# A minibinder for a PDEase domain-containing protein

The target is a PDEase domain-containing protein from Euteleostomi.

Target sequence: MNMESQLGSLILATDISRQNDYLSRFRTHLDKQDLNLGNASHRHFILQMALKCADICNPCRPWELSKQWSEKVTEEFFHQGDIERKLKLEISPLCDSQSNSVGNIQRGFMAFVVEPLFLEWARFSDTRLSQTMLEHLRHNKARWREDPEEHPPGASKTLPQGCTEP

Starting binder: RRKLIKLLRKLEKAHDYFLEQAVEILERASKSGSSSDDDDQELAIVLMILELIAEEMEKVIYKLENN

Backbone model:
């Protein structure tokens, strides 16, 4: 892989919307136990996964730090969803400000984006540090559940989640 | 060019993140008076990741300087 192709693929790896593809590939490698540090392609993939972890590691930090970062990320998600709505595109998961509270968004982000990544990372890097990060994540996810002002009663989502529903 | 600068910034943040982990491992090993097999394995993984990040940072810097 040439330098420009490698740089482009690293930039794409930090795009959360592509995470399911990266997780599927990572999980396959971990299941087969075939990651080989002598293989340049495998080293590049490990770097991609490491960058993803570093990009969204803040929910795995102690609560006070995690909360501040999570609020900023939610603002970014809502901005993305607003653009998608204006352009009549399918609104990305967790980005619809009209049907979600901040707490709902944070629990969803942690459960469907952050936790899946760090569970697989802990399989790759099975260390005390990885387990500590998962413990912080579990605590922070529960803390968002304990904030009832952030959780609207019974009607947290509209029937249409995007433009693709009949 | 802006995408390269953004990538370099992400690489720098990732380097700081994993460097912090390496320091924590070394401080634990120092306080115990010896390193365990678990400490050695943790450190080896973190150091490998730091090397990958540093190599990629060099590539990005070279591209920016020769663009």
């Amino acid at each position: 892989m040439n330098m420009e192709s490698q740089l482009g693929s690293l930039i794409l790896a930090t795009d959360i919307s592509r995470q399911n593809d990266y997780l599927s590939r990572f999980r396959t490698h971990l299941d087969k136990q075939d990651l080989n540090l002598g293989n340049a392609s495998h080293r590049h993939f490990i770097l991609q996964m490491a960058l993803k972890c570093a990009d969204i590691c803040n929910p795995c930090r102690p609560w006070e730090l995690s909360k501040q970062w999570s609020e900023k990320v939610t603002e970014e998600f809502f901005h993305q969803g607003d653009i998608e709505r204006k352009l009549k595109l399918e609104i990305s998961p967790l980005c619809d400000s009209q049907s979600n509270s901040v707490g709902n968004i944070q629990r969803g982000f942690m459960a469907f984006v952050v936790e899946p990544l760090f569970l697989e990372w802990a399989r790759f890097s099975d260390t005390r540090l990885s387990q500590t990060m998962l413990e912080h994540l579990r605590h922070n996810k529960a803390r968002w559940r304990e904030d009832p002002e952030e959780h609207p009663p019974g009607a947290s989502k509209t029937l249409p989640q995007g433009c693709t529903e009949p | 060019r802006r995408k390269l600068i953004k990538l370099l910034r992400k690489l720098e943040k990732a380097h700081d993140y994993f460097l912090e982990q390496a320091v924590e491992i070394l401080e634990r090993a120092s306080k115990s008076g010896s390193s365990s097999d678990d400490d050695d394995q943790e450190l080896a993984i973190v150091l490998m990741i730091l090397e990958l990040i540093a190599e990629e940072m060099e590539k990005v810097i070279y591209k920016l300087e020769n663009n």

All structures and outcomes here are computed predictions, and none has been checked by experiment.

## The middle of the binder's helices

What happens with A14L, in the binder's first helix? Predicted binding is sharply reduced. Ala14 only grazes the target's Leu51 and Ala54, and with leucine there the model cannot place the binder reliably. The gap may be too shallow for a larger side chain, even a hydrophobic one.

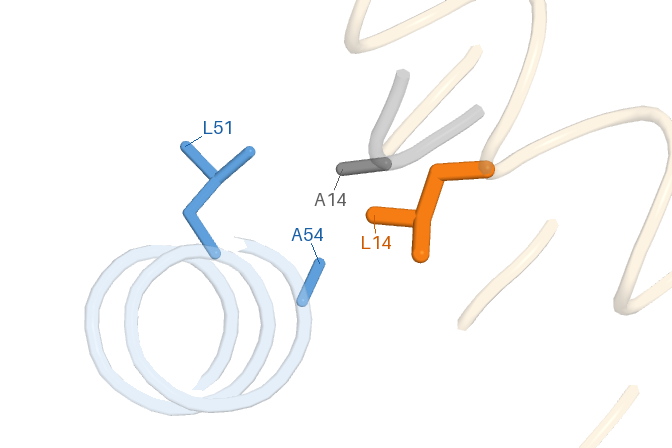
A14L near target Leu51 and Ala54, with the old side chain in gray, the new one in orange and target residues in blue. Throughout, dashed lines are the polar contacts of just the one model drawn; the text goes by what most predictions agree on, which may be fewer bonds.

How does the polar replacement A14Q fare? It too greatly reduces predicted binding, leaving no dependable model of the complex. Glutamine and leucine differ in polarity but both outsize alanine, which suggests crowding against the target's Leu51 and Ala54.

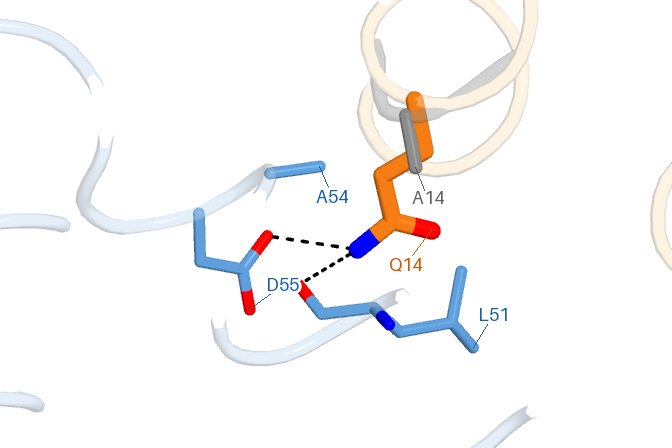
A14Q with target Leu51, Ala54 and Asp55.

What about E42L, in the second helix? Predicted binding is much reduced. Glu42 rests against the target's Thr127 and hydrogen-bonds to the backbone of its Leu129. A leucine side chain cannot make that bond, which may be why the mutant has no well-defined placement. The starting design remains the current lead.

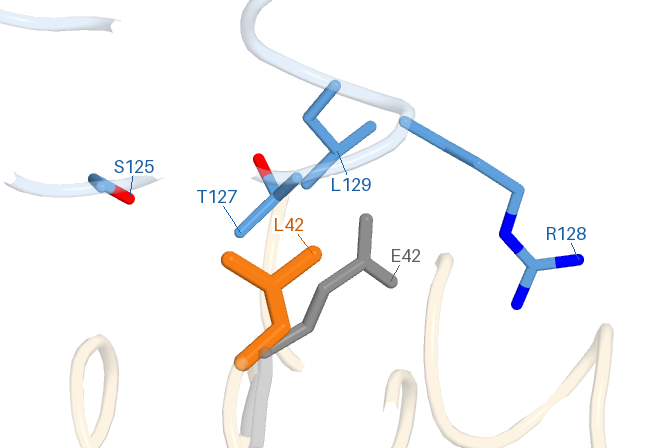
E42L laid onto the earlier design's pose, with target Ser125, Thr127, Arg128 and Leu129.

## Around the target's N-terminal helix

What does K3W do at the start of the first helix? Predicted binding is greatly improved. Lys3 merely brushes the target's Ile11, whereas Trp3 lies against Glu4, Leu7, Gly8 and Ile11. Glycine has no side chain, so it probably leaves room for the broad ring to settle beside hydrophobic neighbors.

The binder's Lys6 and Lys10 also come to rest on target Ile11, and its Ile49 on target Ala50, while its Lys63 stops packing against target Glu4. This mutant becomes the current lead.

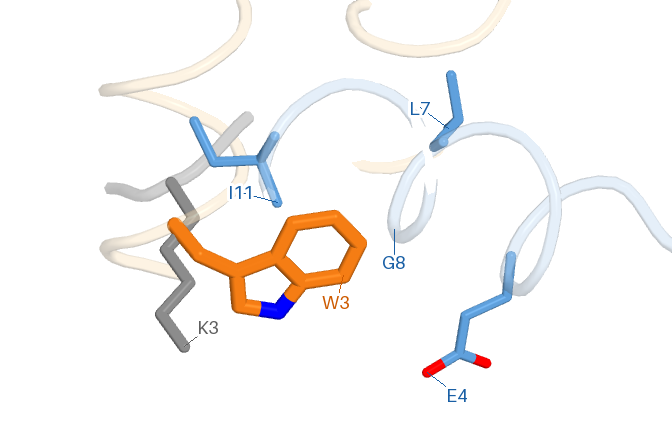
K3W with target Glu4, Leu7, Gly8 and Ile11.

How do K6R and K63Y behave together? The pair reduces predicted binding. Arg6 only skims the target's Ile11, on which Lys6 sits firmly, and its Glu165. Tyr63 keeps contact with target Met3 and lies against Glu4, but trades the lysine's salt bridge to Glu4 for a hydrogen bond. Binder Ile49 also loses target Ala50, and binder Lys59 loses target Leu7. The missing charge pair could matter, though this mutant cannot separate the replacements.

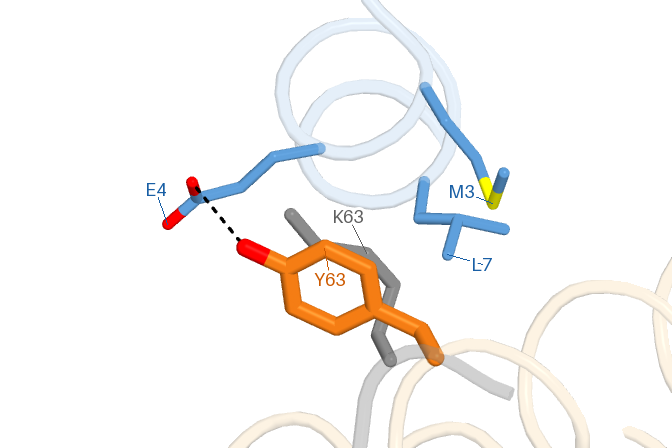
K63Y with target Met3, Glu4 and Leu7.

What comes of combining E56A and V60T in the second helix? Predicted binding is improved, and both replacements join Trp3 in the current lead. Glu56 presses on the target's Leu10 and Leu47, while Ala56 only lightly meets these and Leu7. Thr60 likewise touches target Leu7 less than Val60 does, and binder Ile49 loses target Ala50.

Added packing therefore does not explain the gain. Removing a carboxylate from among leucines may spare the cost of burying a charge, but neither replacement is tested alone.

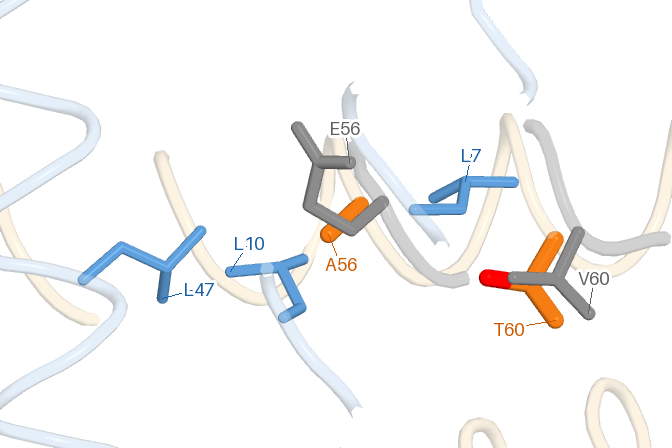
E56A and V60T with target Leu7, Leu10 and Leu47.

And K6R by itself? Predicted binding is essentially unchanged, so Lys6 stays. Both long, positive side chains lie against the target's Ile11. This points toward K63Y, or the combination, as the cause of the earlier loss, although the current lead has changed since then.

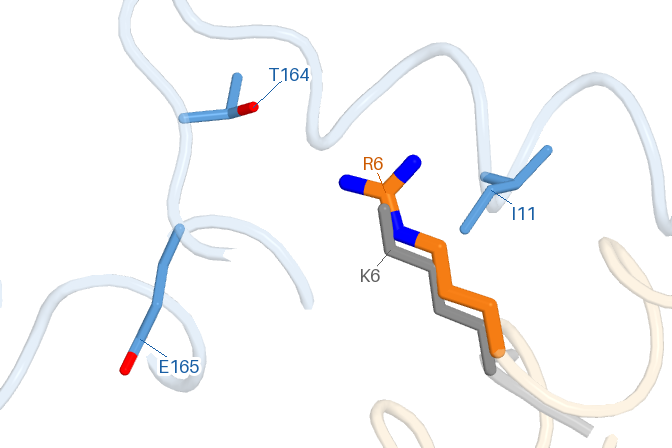
K6R with target Ile11, Thr164 and Glu165.

What is the effect of L7I? It leaves predicted binding reduced. The binder's Leu7 nestles against the target's Leu7, Leu10 and Ile11, but isoleucine keeps only Leu10 and Ile11. Binder Lys10 also slips off target Ile11, though binder Leu11 gains target Leu51. Isoleucine branches closer to the backbone and apparently fits this patch less well, despite having the same size.

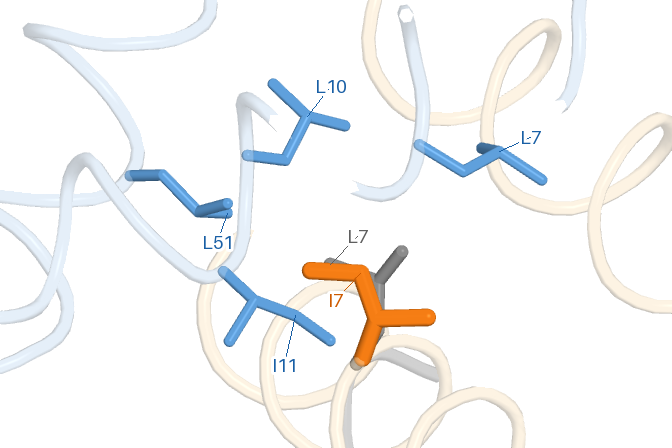
L7I with target Leu7, Leu10, Ile11 and Leu51.

## The central hydrophobic face and its rim

Where does L52F, in the second helix, leave the design? Predicted binding is about the same, and the replacement is not kept. Leu52 contacts the target's Arg43 and Leu47. Phenylalanine adds Ile46, and binder Ile45 comes against target Ser125. The site seems to have room for a ring without rewarding it.

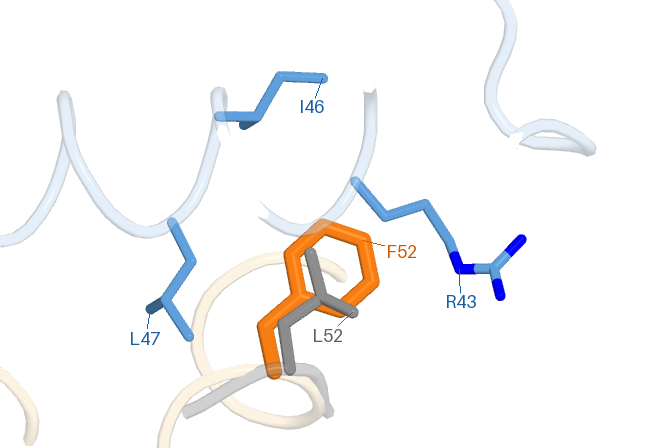
L52F with target Arg43, Ile46 and Leu47.

What follows from Y17L, in the first helix? There is no real change in predicted binding. Tyr17 spans the target's Ala54, Cys57 and Met133, whereas leucine retains only Ala54. The ring's extra reach appears dispensable, though the current lead keeps it.

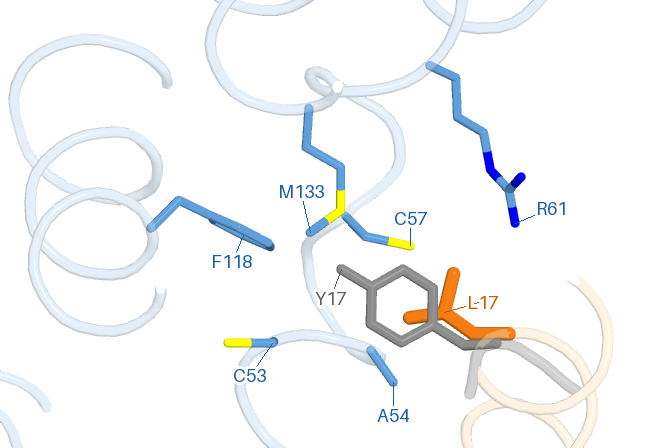
Y17L with target Cys53, Ala54, Cys57, Arg61, Phe118 and Met133.

How does the mutant with E24D and R28Q compare? Predicted binding is effectively unchanged. Glu24 hardly reaches the target's Leu129, while Asp24 forms a salt bridge with its Arg128. Gln28 rests against that arginine, removing the like-charge pairing that Arg28 makes with it. Both changes look favorable, but water may screen charges at this edge. Neither is carried forward.

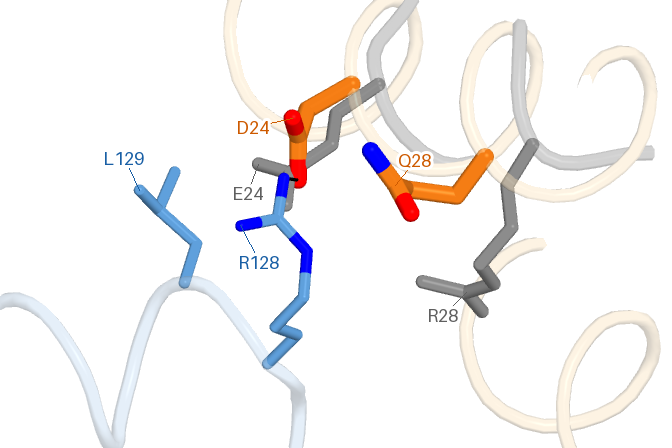
E24D and R28Q with target Arg128 and Leu129.

What if A14M is paired with Y17Q? Predicted binding is severely reduced, and the binder's position becomes uncertain. The mutant replaces both the small alanine facing target Leu51 and Ala54 and the ring covering Ala54, Cys57 and Met133. Crowding by methionine would fit the other results at position 14, but a polar residue at 17 may also contribute.

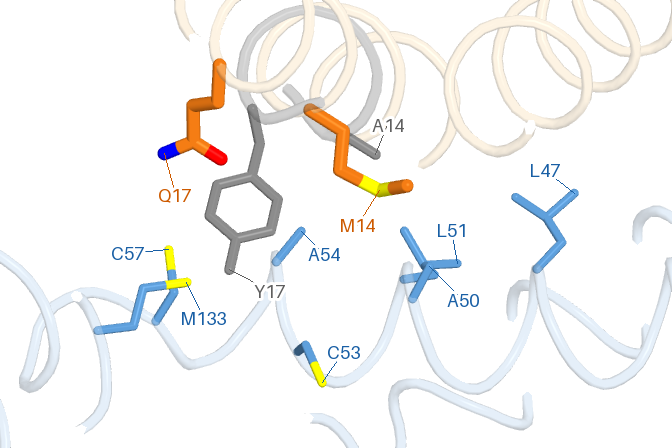
A14M and Y17Q with target Leu47, Ala50, Leu51, Cys53, Ala54, Cys57 and Met133.

What does I53V do in the second helix? Predicted binding holds steady, and Ile53 is retained. Either side chain makes only glancing contact with the target's Leu47, so the lost methyl group probably contributes little. Binder Leu11 gains contact with target Leu51, to no evident benefit.

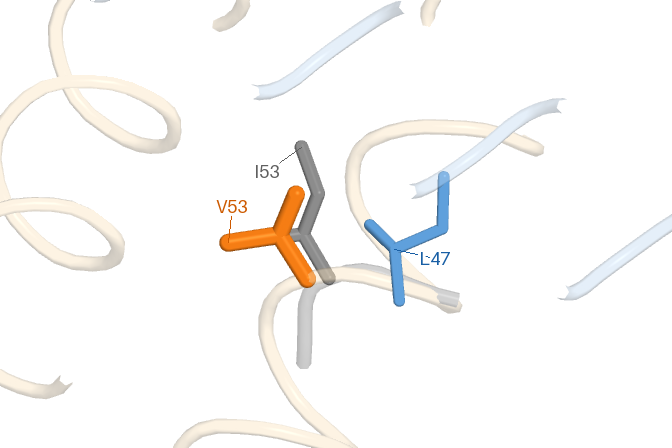
I53V with target Leu47.

How do R1S and F18L fare together? Predicted binding is reduced. Arg1, at the binder's tip, only brushes the target's Glu4, and serine makes no lasting contact. Phe18 sits against target Ala50 and Trp121, and leucine holds neither. Binder Lys63 gains a salt bridge to target Glu4. Losing the aromatic packing is the likelier cause, though F18L is not isolated.

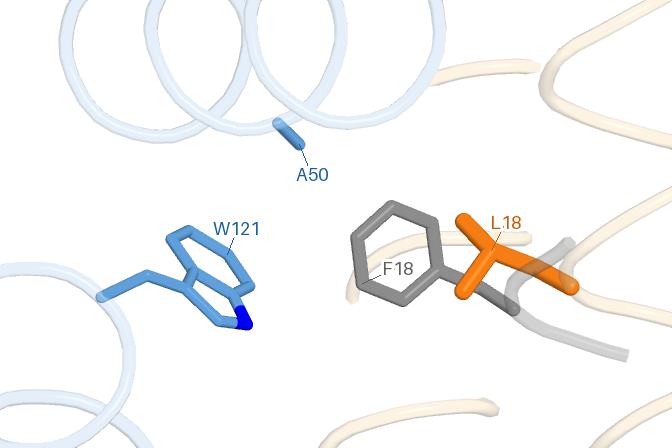
F18L with target Ala50 and Trp121.

And when F18L comes with Q21W? The reduction in predicted binding is large. Leu18 again fails to engage the target, while Trp21 lies against target Leu129 just as Gln21 does. The bulky ring finds no new partner and might add strain, but the contacts do not explain why this pair falls further.

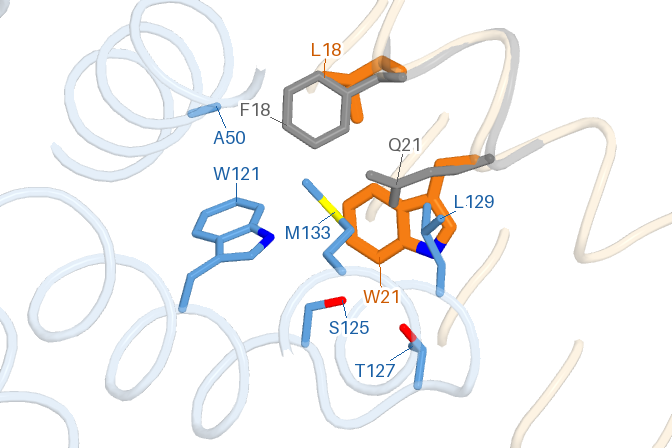
F18L and Q21W with target Ala50, Trp121, Ser125, Thr127, Leu129 and Met133.

What results from L7M with F18E? Predicted binding is drastically reduced, with no trustworthy arrangement of the chains. Methionine replaces the leucine fitted against target Leu7, Leu10 and Ile11, and glutamate replaces the ring beside target Ala50 and Trp121. A charge at that hydrophobic site is probably costly, although the methionine may share responsibility.

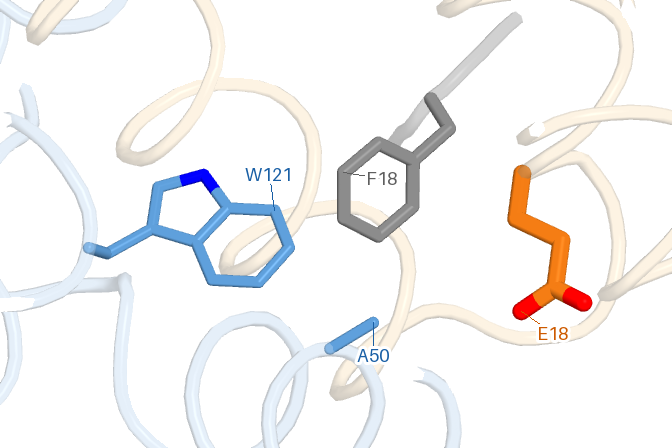
F18E laid onto the earlier design's pose, with target Ala50 and Trp121.

## What the predictions favor

The best design carries K3W, E56A and V60T. Its predicted binding is greatly improved over the start, and its interface is modelled with confidence.

Final binder: RRWLIKLLRKLEKAHDYFLEQAVEILERASKSGSSSDDDDQELAIVLMILELIAEAMEKTIYKLENN

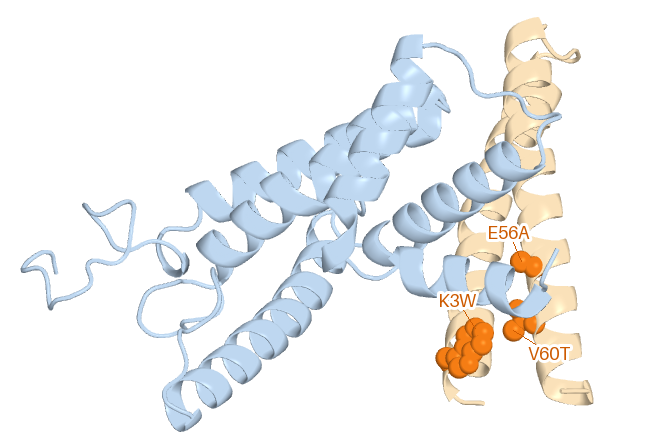
The whole final complex, with the target in pale blue, the binder in pale orange and side chains that differ from the start as orange spheres.

On the target's N-terminal helix, the predictions favor tryptophan at binder position 3, over target Gly8 and Ile11, and leucine rather than isoleucine at 7. Ala56 and Thr60 are favored as a pair, possibly because they leave the nearby target leucines free of a buried charge. Lysine at 63 looks safer than tyrosine.

Toward the center, the predictions favor a small residue at binder position 14, phenylalanine at 18 against target Trp121, and glutamate rather than leucine at 42, beside target Thr127. There is more latitude at binder positions 6, 17, 52 and 53, and better charge matching around target Arg128 brings no predicted gain. The main things to avoid are bulk at 14, loss of the polar side chain at 42 and, on the evidence of paired replacements, loss of the ring at 18.